# Reviewing a minibinder for ZapA

The target is cell division protein ZapA from Alphaproteobacteria.

Target sequence: MGQVQATINGRLYKLDCADGQEQRLGELANFVGDKVEQLAKEFGQVGDIRLLMMAALVTADELFDLREELKTRQDSEIVREASSAAEVKAAS

Starting binder: SSEIEELLDEIILIFKIAKNANPEEAKEAFKILADKFKELIDDDDDDDDDLKEFYKRLVSAINS

Backbone model:
Amino acid sequence: MGQVQATINGRLYKLDCADGQEQRLGELANFVGDKVEQLAKEFGQVGDIRLLMMAALVTADELFDLREELKTRQDSEIVREASSAAEVKAAS
Amino acid sequence: SSEIEELLDEIILIFKIAKNANPEEAKEAFKILADKFKELIDDDDDDDDDLKEFYKRLVSAINS
Repeated sequence: MGQVQATINGRLYKLDCADGQEQRLGELANFVGDKVEQLAKEFGQVGDIRLLMMAALVTADELFDLREELKTRQDSEIVREASSAAEVKAAS
Repeated sequence: SSEIEELLDEIILIFKIAKNANPEEAKEAFKILADKFKELIDDDDDDDDDLKEFYKRLVSAINS
């Protein structure tokens, strides 16, 4: 059982993790902390729970943007493959 | 999909941090988030098992 300490918006958190996951957890905690601090600068010190919920919504928005980007890449590959097949068919 | 999993892990971590700060307030706030997330999953044209499994993980963590 591992543990990482992270300071987020001026408050210290002690976070548990599996052994060997300390560096990854520390990196995730840094991403969370940066989001919370940016939101606090933009919207004020509206409370730790409110800021953390807003950070979760920002992360969820990033998730859905990434899923849409990946879907767009798949759709572009399908169109490219269909176009190539049509060219081969027309040339024959 | 590794990037998708990392973002999902960030959301779970944010809830764990919030629960550490104030368990009752975190549960209330993240039930609202879970409801919003379910609406997004239900609107999704793709049948994405990773998102459905994540939703179950989030609800289980909230109710624990």

The structures and binding effects described here, however plausible, are computed rather than measured.

## Round 1: Ile14 to Met, Glu25 to Phe

In the binder's first helix, Ile14 nestles among target Val32, Leu52, Ala55 and Ala56, while Glu25 in its second helix touches target Ile49. Set against the starting design, the variant is predicted to bind far more weakly. It cannot be reliably placed on the target, and this round cannot separate the swaps.

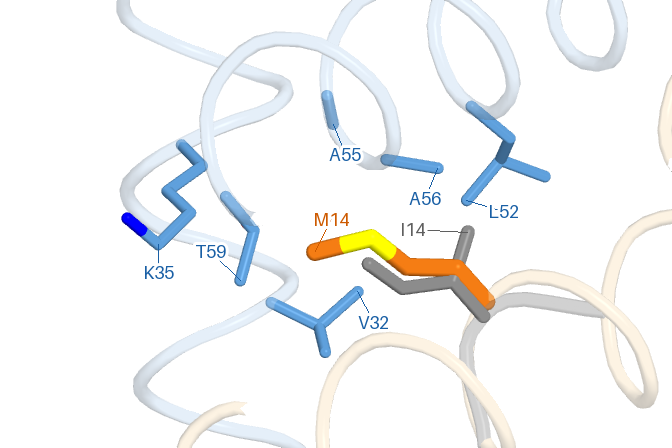
Ile14 to Met near Val32, Leu52, Ala55 and Ala56, with the old side chain gray, the new one orange and target residues blue. Throughout, dashed lines are the polar contacts of just the one model drawn; the description keeps to bonds found in a majority of the models.

## Round 2: Ile14 to Met, Asn20 to Trp

The same Ile14 swap now accompanies one at binder Asn20, which rests against target Tyr13. Together they leave predicted binding about as it is. Met keeps Ile's neighbors, and Trp retains Tyr13 while hydrogen bonding to the target's Lys14 backbone. Met seems tolerable, although opposing effects could cancel. The starting design remains the current lead.

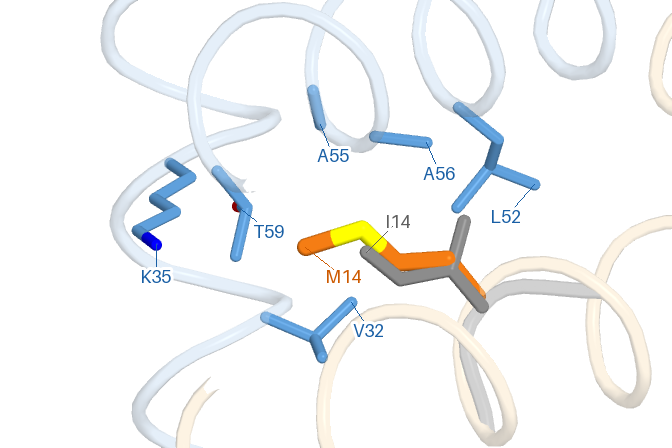
Ile14 to Met among target Val32, Leu52, Ala55 and Ala56.

## Round 3: Glu6 to Phe, Asp44 to Leu

Binder Glu6, in the first helix, only grazes target Arg24 and Leu28, and loop residue Asp44 forms a salt bridge with target Arg67. The predicted consequence is stronger binding, and both swaps carry forward. Phe lies against target Glu27, Leu28 and Phe31, and Leu against Arg67. Added nonpolar contact probably helps, but neither swap can be credited alone.

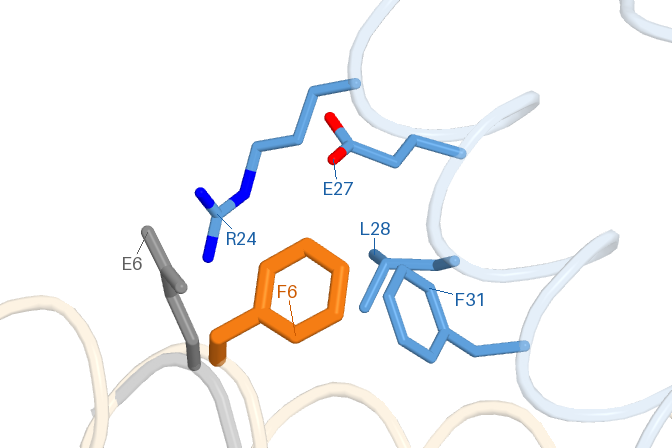
Glu6 to Phe beside target Arg24, Glu27, Leu28 and Phe31.

## Round 4: Phe37 to Asn

Phe37, in the binder's second helix, contacts target Ala60 and Phe64. The variant shows sharply reduced predicted binding. No dependable bound arrangement emerges, suggesting that a small polar amide cannot replace the ring on this hydrophobic surface.

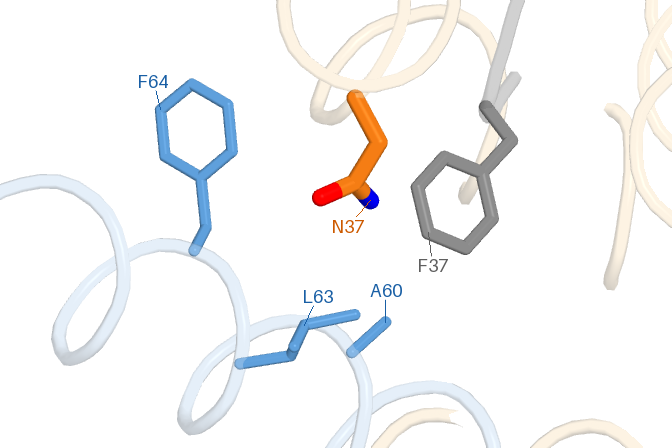
Phe37 to Asn near target Ala60, Leu63 and Phe64.

## Round 5: Glu25 to Pro

Binder Glu25 leans on target Ile49. Introduced into the current lead, Pro produces a predicted loss in binding. It hardly reaches Ile49, and removing the charge or constraining the helix backbone may contribute.

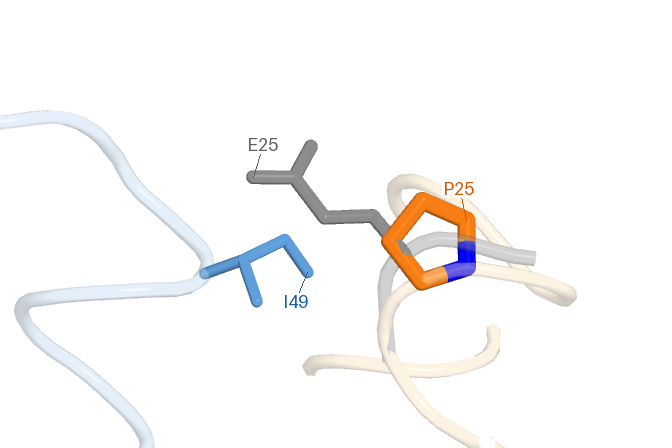
Glu25 to Pro beside target Ile49.

## Round 6: Ser1 to Met

The binder's terminal Ser1 just brushes target Leu70. Met renders the binder less sticky in the model. It settles against Leu70, but binder Leu44 loses target Arg67, so the extra contact may come at a cost elsewhere.

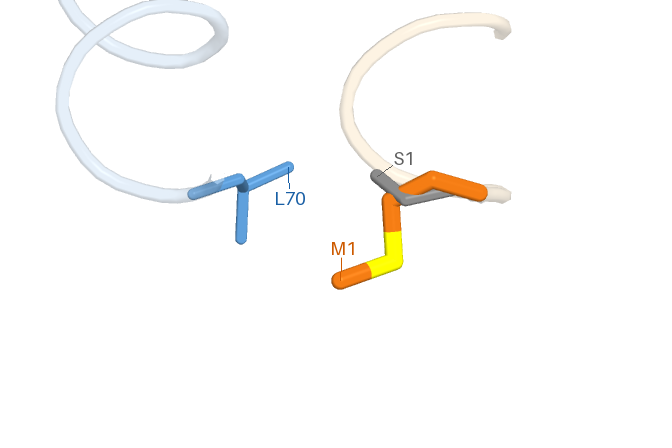
Ser1 to Met beside target Leu70.

## Round 7: Asp9 to Phe

Asp9, in the binder's first helix, pairs with target Arg24 and touches Leu28. Against the current lead, the variant's predicted binding is far inferior. Phe touches Arg24 without a salt bridge, and binder Glu10 loses target Leu28 and Phe31. The charge pair probably helps seat this helix.

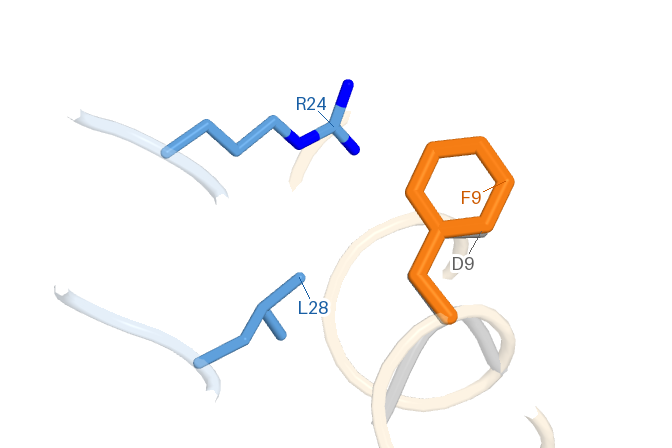
Asp9 to Phe near target Arg24 and Leu28.

## Round 8: Glu10 to Lys, Ala21 to Leu

Binder Glu10 forms a salt bridge with target Lys35 and contacts Leu28, Phe31, Val32 and Thr59. Binder Ala21, farther along the helix, skims target Arg11, Tyr13 and Ile49. The swaps greatly weaken predicted binding. Lys gives up the bridge and Leu28, while Leu meets target Arg11, Asp48 and Ile49. A positive charge near Lys35 is a plausible cause, though crowding by Leu cannot be excluded.

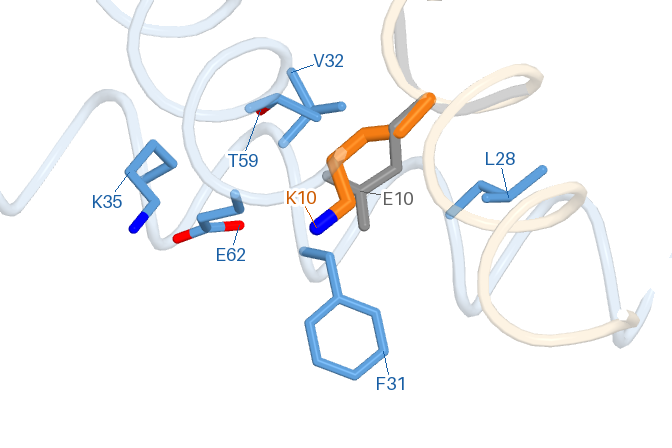
Glu10 to Lys near target Phe31, Val32, Lys35 and Thr59.

## Round 9: Asp46 to Glu

Asp46, in the binder's acidic loop, pairs with target Arg67. The expected consequence is essentially preserved binding. Glu pairs with target Lys71 instead, apparently an even trade, and the current lead keeps Asp.

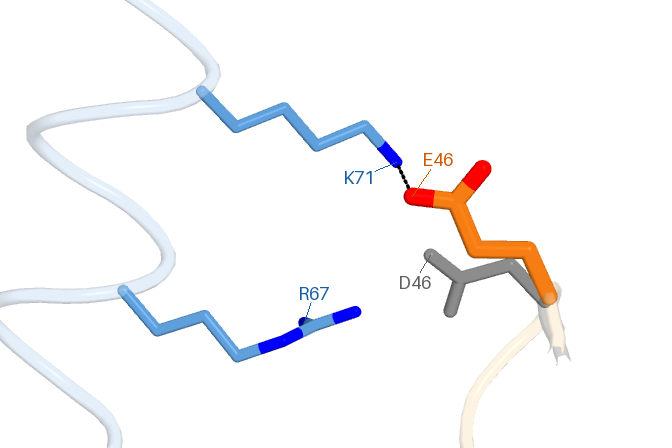
Asp46 to Glu near target Arg67 and Lys71.

## Round 10: Glu25 to Thr

Thr replaces binder Glu25 next to target Ile49. The variant shows reduced binding in the prediction. Thr maintains that contact, but binder Ile17 loses target Ile8, hinting at a shift in the neighboring helix.

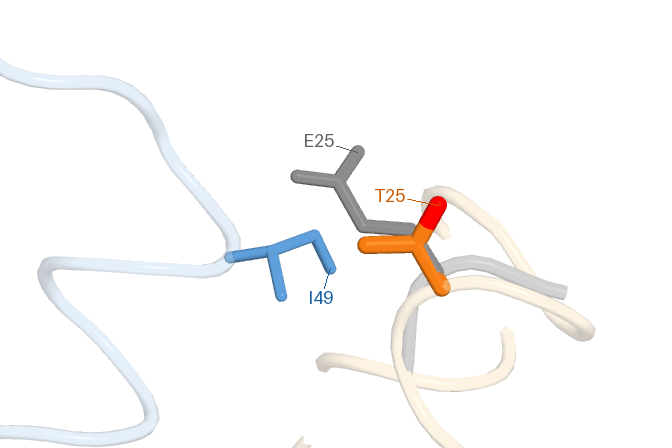
Glu25 to Thr beside target Ile49.

## Round 11: Glu25 to Leu

Here an aliphatic side chain takes over binder Glu25's place against target Ile49. It produces a large predicted loss in binding. Leu still touches Ile49, while binder Glu10 loses target Leu28 and Phe31. A hydrophobic match with Ile49 seems insufficient.

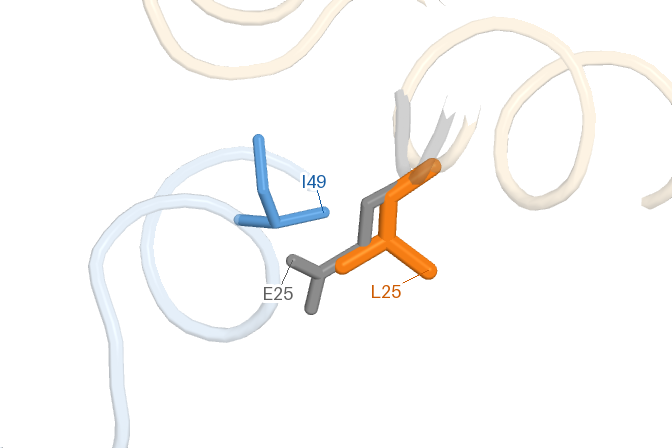
Glu25 to Leu beside target Ile49.

## Round 12: Glu25 to Tyr

An aromatic ring replaces binder Glu25 alongside target Ile49. The modelled binder becomes much less sticky. Ile49 contact persists, but binder Glu10 loses target Leu28 and binder Ile17 loses target Ile8. Every replacement so far removes Glu25's charge, which may matter, although its contacts do not show why.

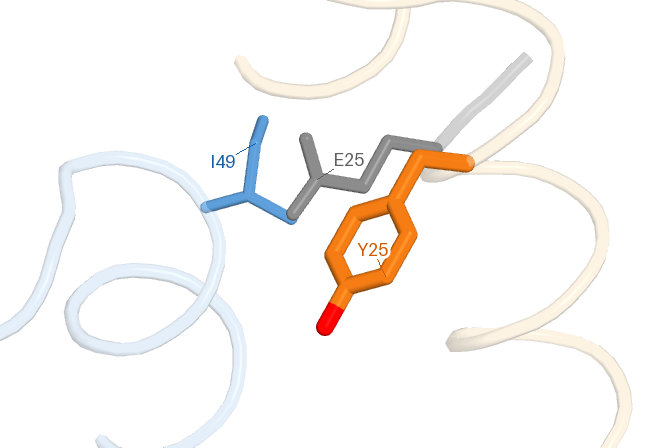
Glu25 to Tyr beside target Ile49.

## Round 13: Asn20 to Gln

Asn20, late in the binder's first helix, rests on Tyr13 in a target strand. The variant's predicted binding is superior, and it becomes the current lead. Gln keeps Tyr13 and hydrogen bonds to the target's Lys14 backbone, probably thanks to its longer reach. Trp made that bond without a net gain when paired with Met14, so the bond alone may not suffice.

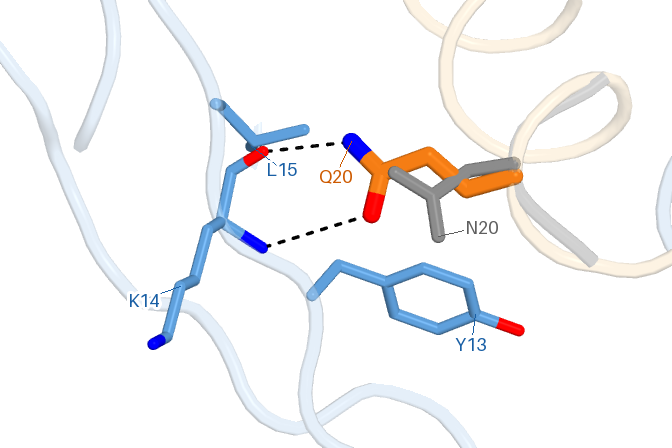
Asn20 to Gln near target Tyr13, Lys14 and Leu15.

## Round 14: Leu33 to Phe

Leu33, in the binder's second helix, touches target Met53 and Leu57. The swap greatly strengthens predicted binding and joins the current lead. Phe covers target Ala56, Leu57 and Ala60, and binder Ala21 gains target Tyr13. The small alanines likely leave room for a broad ring to lie close to the target helix.

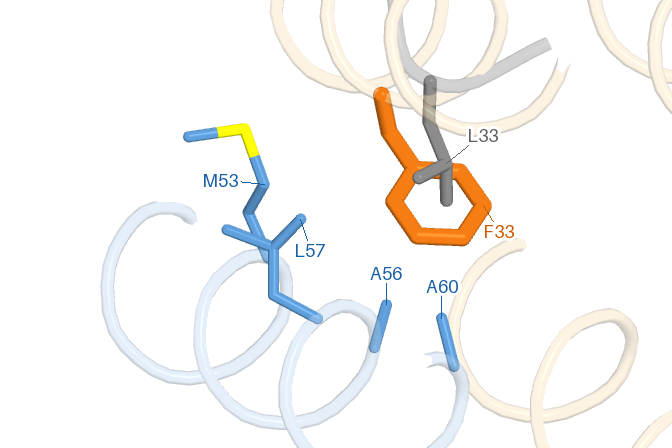
Leu33 to Phe near target Met53, Ala56, Leu57 and Ala60.

## Round 15: Ala29 to Trp

Binder Ala29 sits a helical turn before Phe33, against target Met53. The predicted consequence is weakened binding. Trp adds target Ile49, but binder Ala21 loses target Tyr13 and binder Phe37 loses target Ala60. Its bulk may push the surfaces apart.

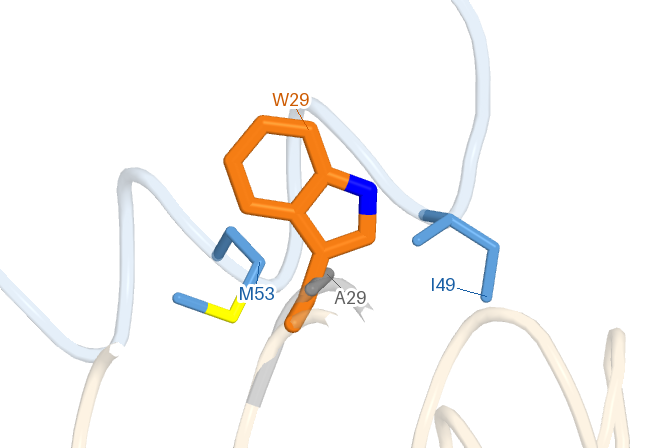
Ala29 to Trp beside target Ile49 and Met53.

## Round 16: Ile11 to Phe

Ile11, midway along the binder's first helix, meets target Thr59 and Ala60. The variant shows much poorer predicted binding. Phe also reaches target Ala56 and Leu63, but binder Ile4, Ala21 and Phe37 each lose contact with a target neighbor. The ring probably overfills an occupied space.

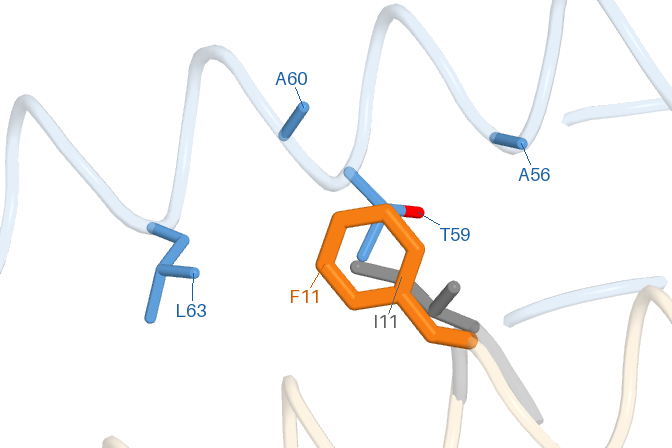
Ile11 to Phe among target Ala56, Thr59, Ala60 and Leu63.

## Round 17: Ile14 to Trp

Binder Ile14 occupies the pocket lined by target Val32, Leu52, Ala55 and Ala56. Trp produces a steep predicted loss in binding. It adds target Lys35, Val36 and a hydrogen bond to Thr59, while binder Phe6, Asp9 and Phe37 shed contacts. The pocket appears to accommodate slender, flexible Met but not a rigid double ring.

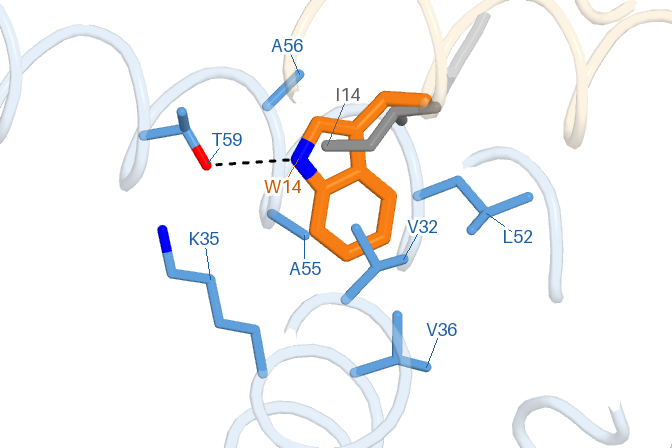
Ile14 to Trp among target Val32, Lys35, Val36, Leu52, Ala55, Ala56 and Thr59.

## Round 18: Leu13 to Glu, Phe33 to Thr

Binder Leu13, in the first helix, touches target Leu15, Leu25, Leu28 and Ala29, and binder Phe33 covers target Ala56, Leu57 and Ala60. The pair makes the modelled binder far less sticky. Glu retains only Leu25 and Leu28, and Thr scarcely reaches target Met53 and Leu57. Charge among leucines and loss of the ring could both hurt, and their shares are unresolved.

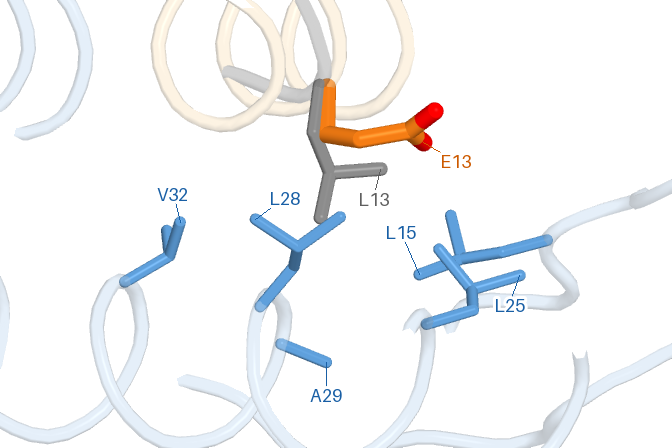
Leu13 to Glu near target Leu15, Leu25, Leu28, Ala29 and Val32.

## What the predictions favor

The best design comes from round 14 and combines Glu6 to Phe, Asn20 to Gln, Leu33 to Phe and Asp44 to Leu. It is predicted to bind far better than the starting design, with a confidently modelled interface.

Final binder: SSEIEFLLDEIILIFKIAKQANPEEAKEAFKIFADKFKELIDDLDDDDDDLKEFYKRLVSAINS

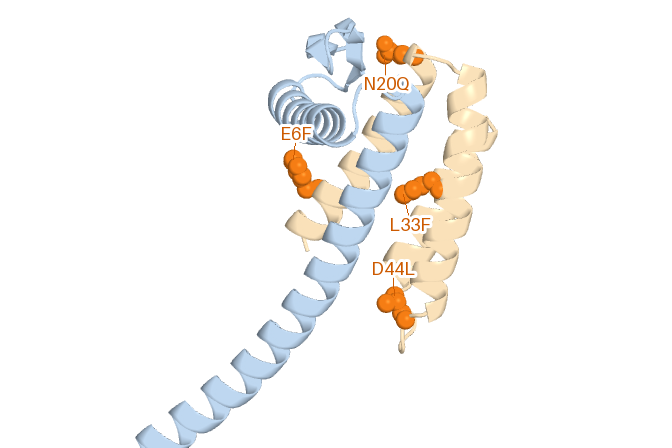
The final complex, with the target pale blue, the binder pale orange and side chains that differ from the start as orange spheres.

The predictions favor a closely fitted hydrophobic center along the target helix from Leu52 to Phe64. Binder Phe33 and Phe37 supply aromatic cover, while Ile11, Ile14 and Ala29 suit the tighter spaces. Leu13 matches the target's leucine patch, and binder Ile4, Leu7 and Ile17 contribute contacts, though no swap tests these last positions. Phe6 and Leu44 are favored as a pair.

Around that center, the predictions favor binder acids at 9 and 10, facing target Arg24 and Lys35, and Gln20 reaching the target's Lys14 backbone. Either acid serves at binder position 46, and Glu25 outperforms every replacement tried. They disfavor removing the acids at 9 or 25, placing small polar residues on the hydrophobic face, Met at position 1, and bulky rings at 11, 14 or 29, where new local contacts come with losses elsewhere.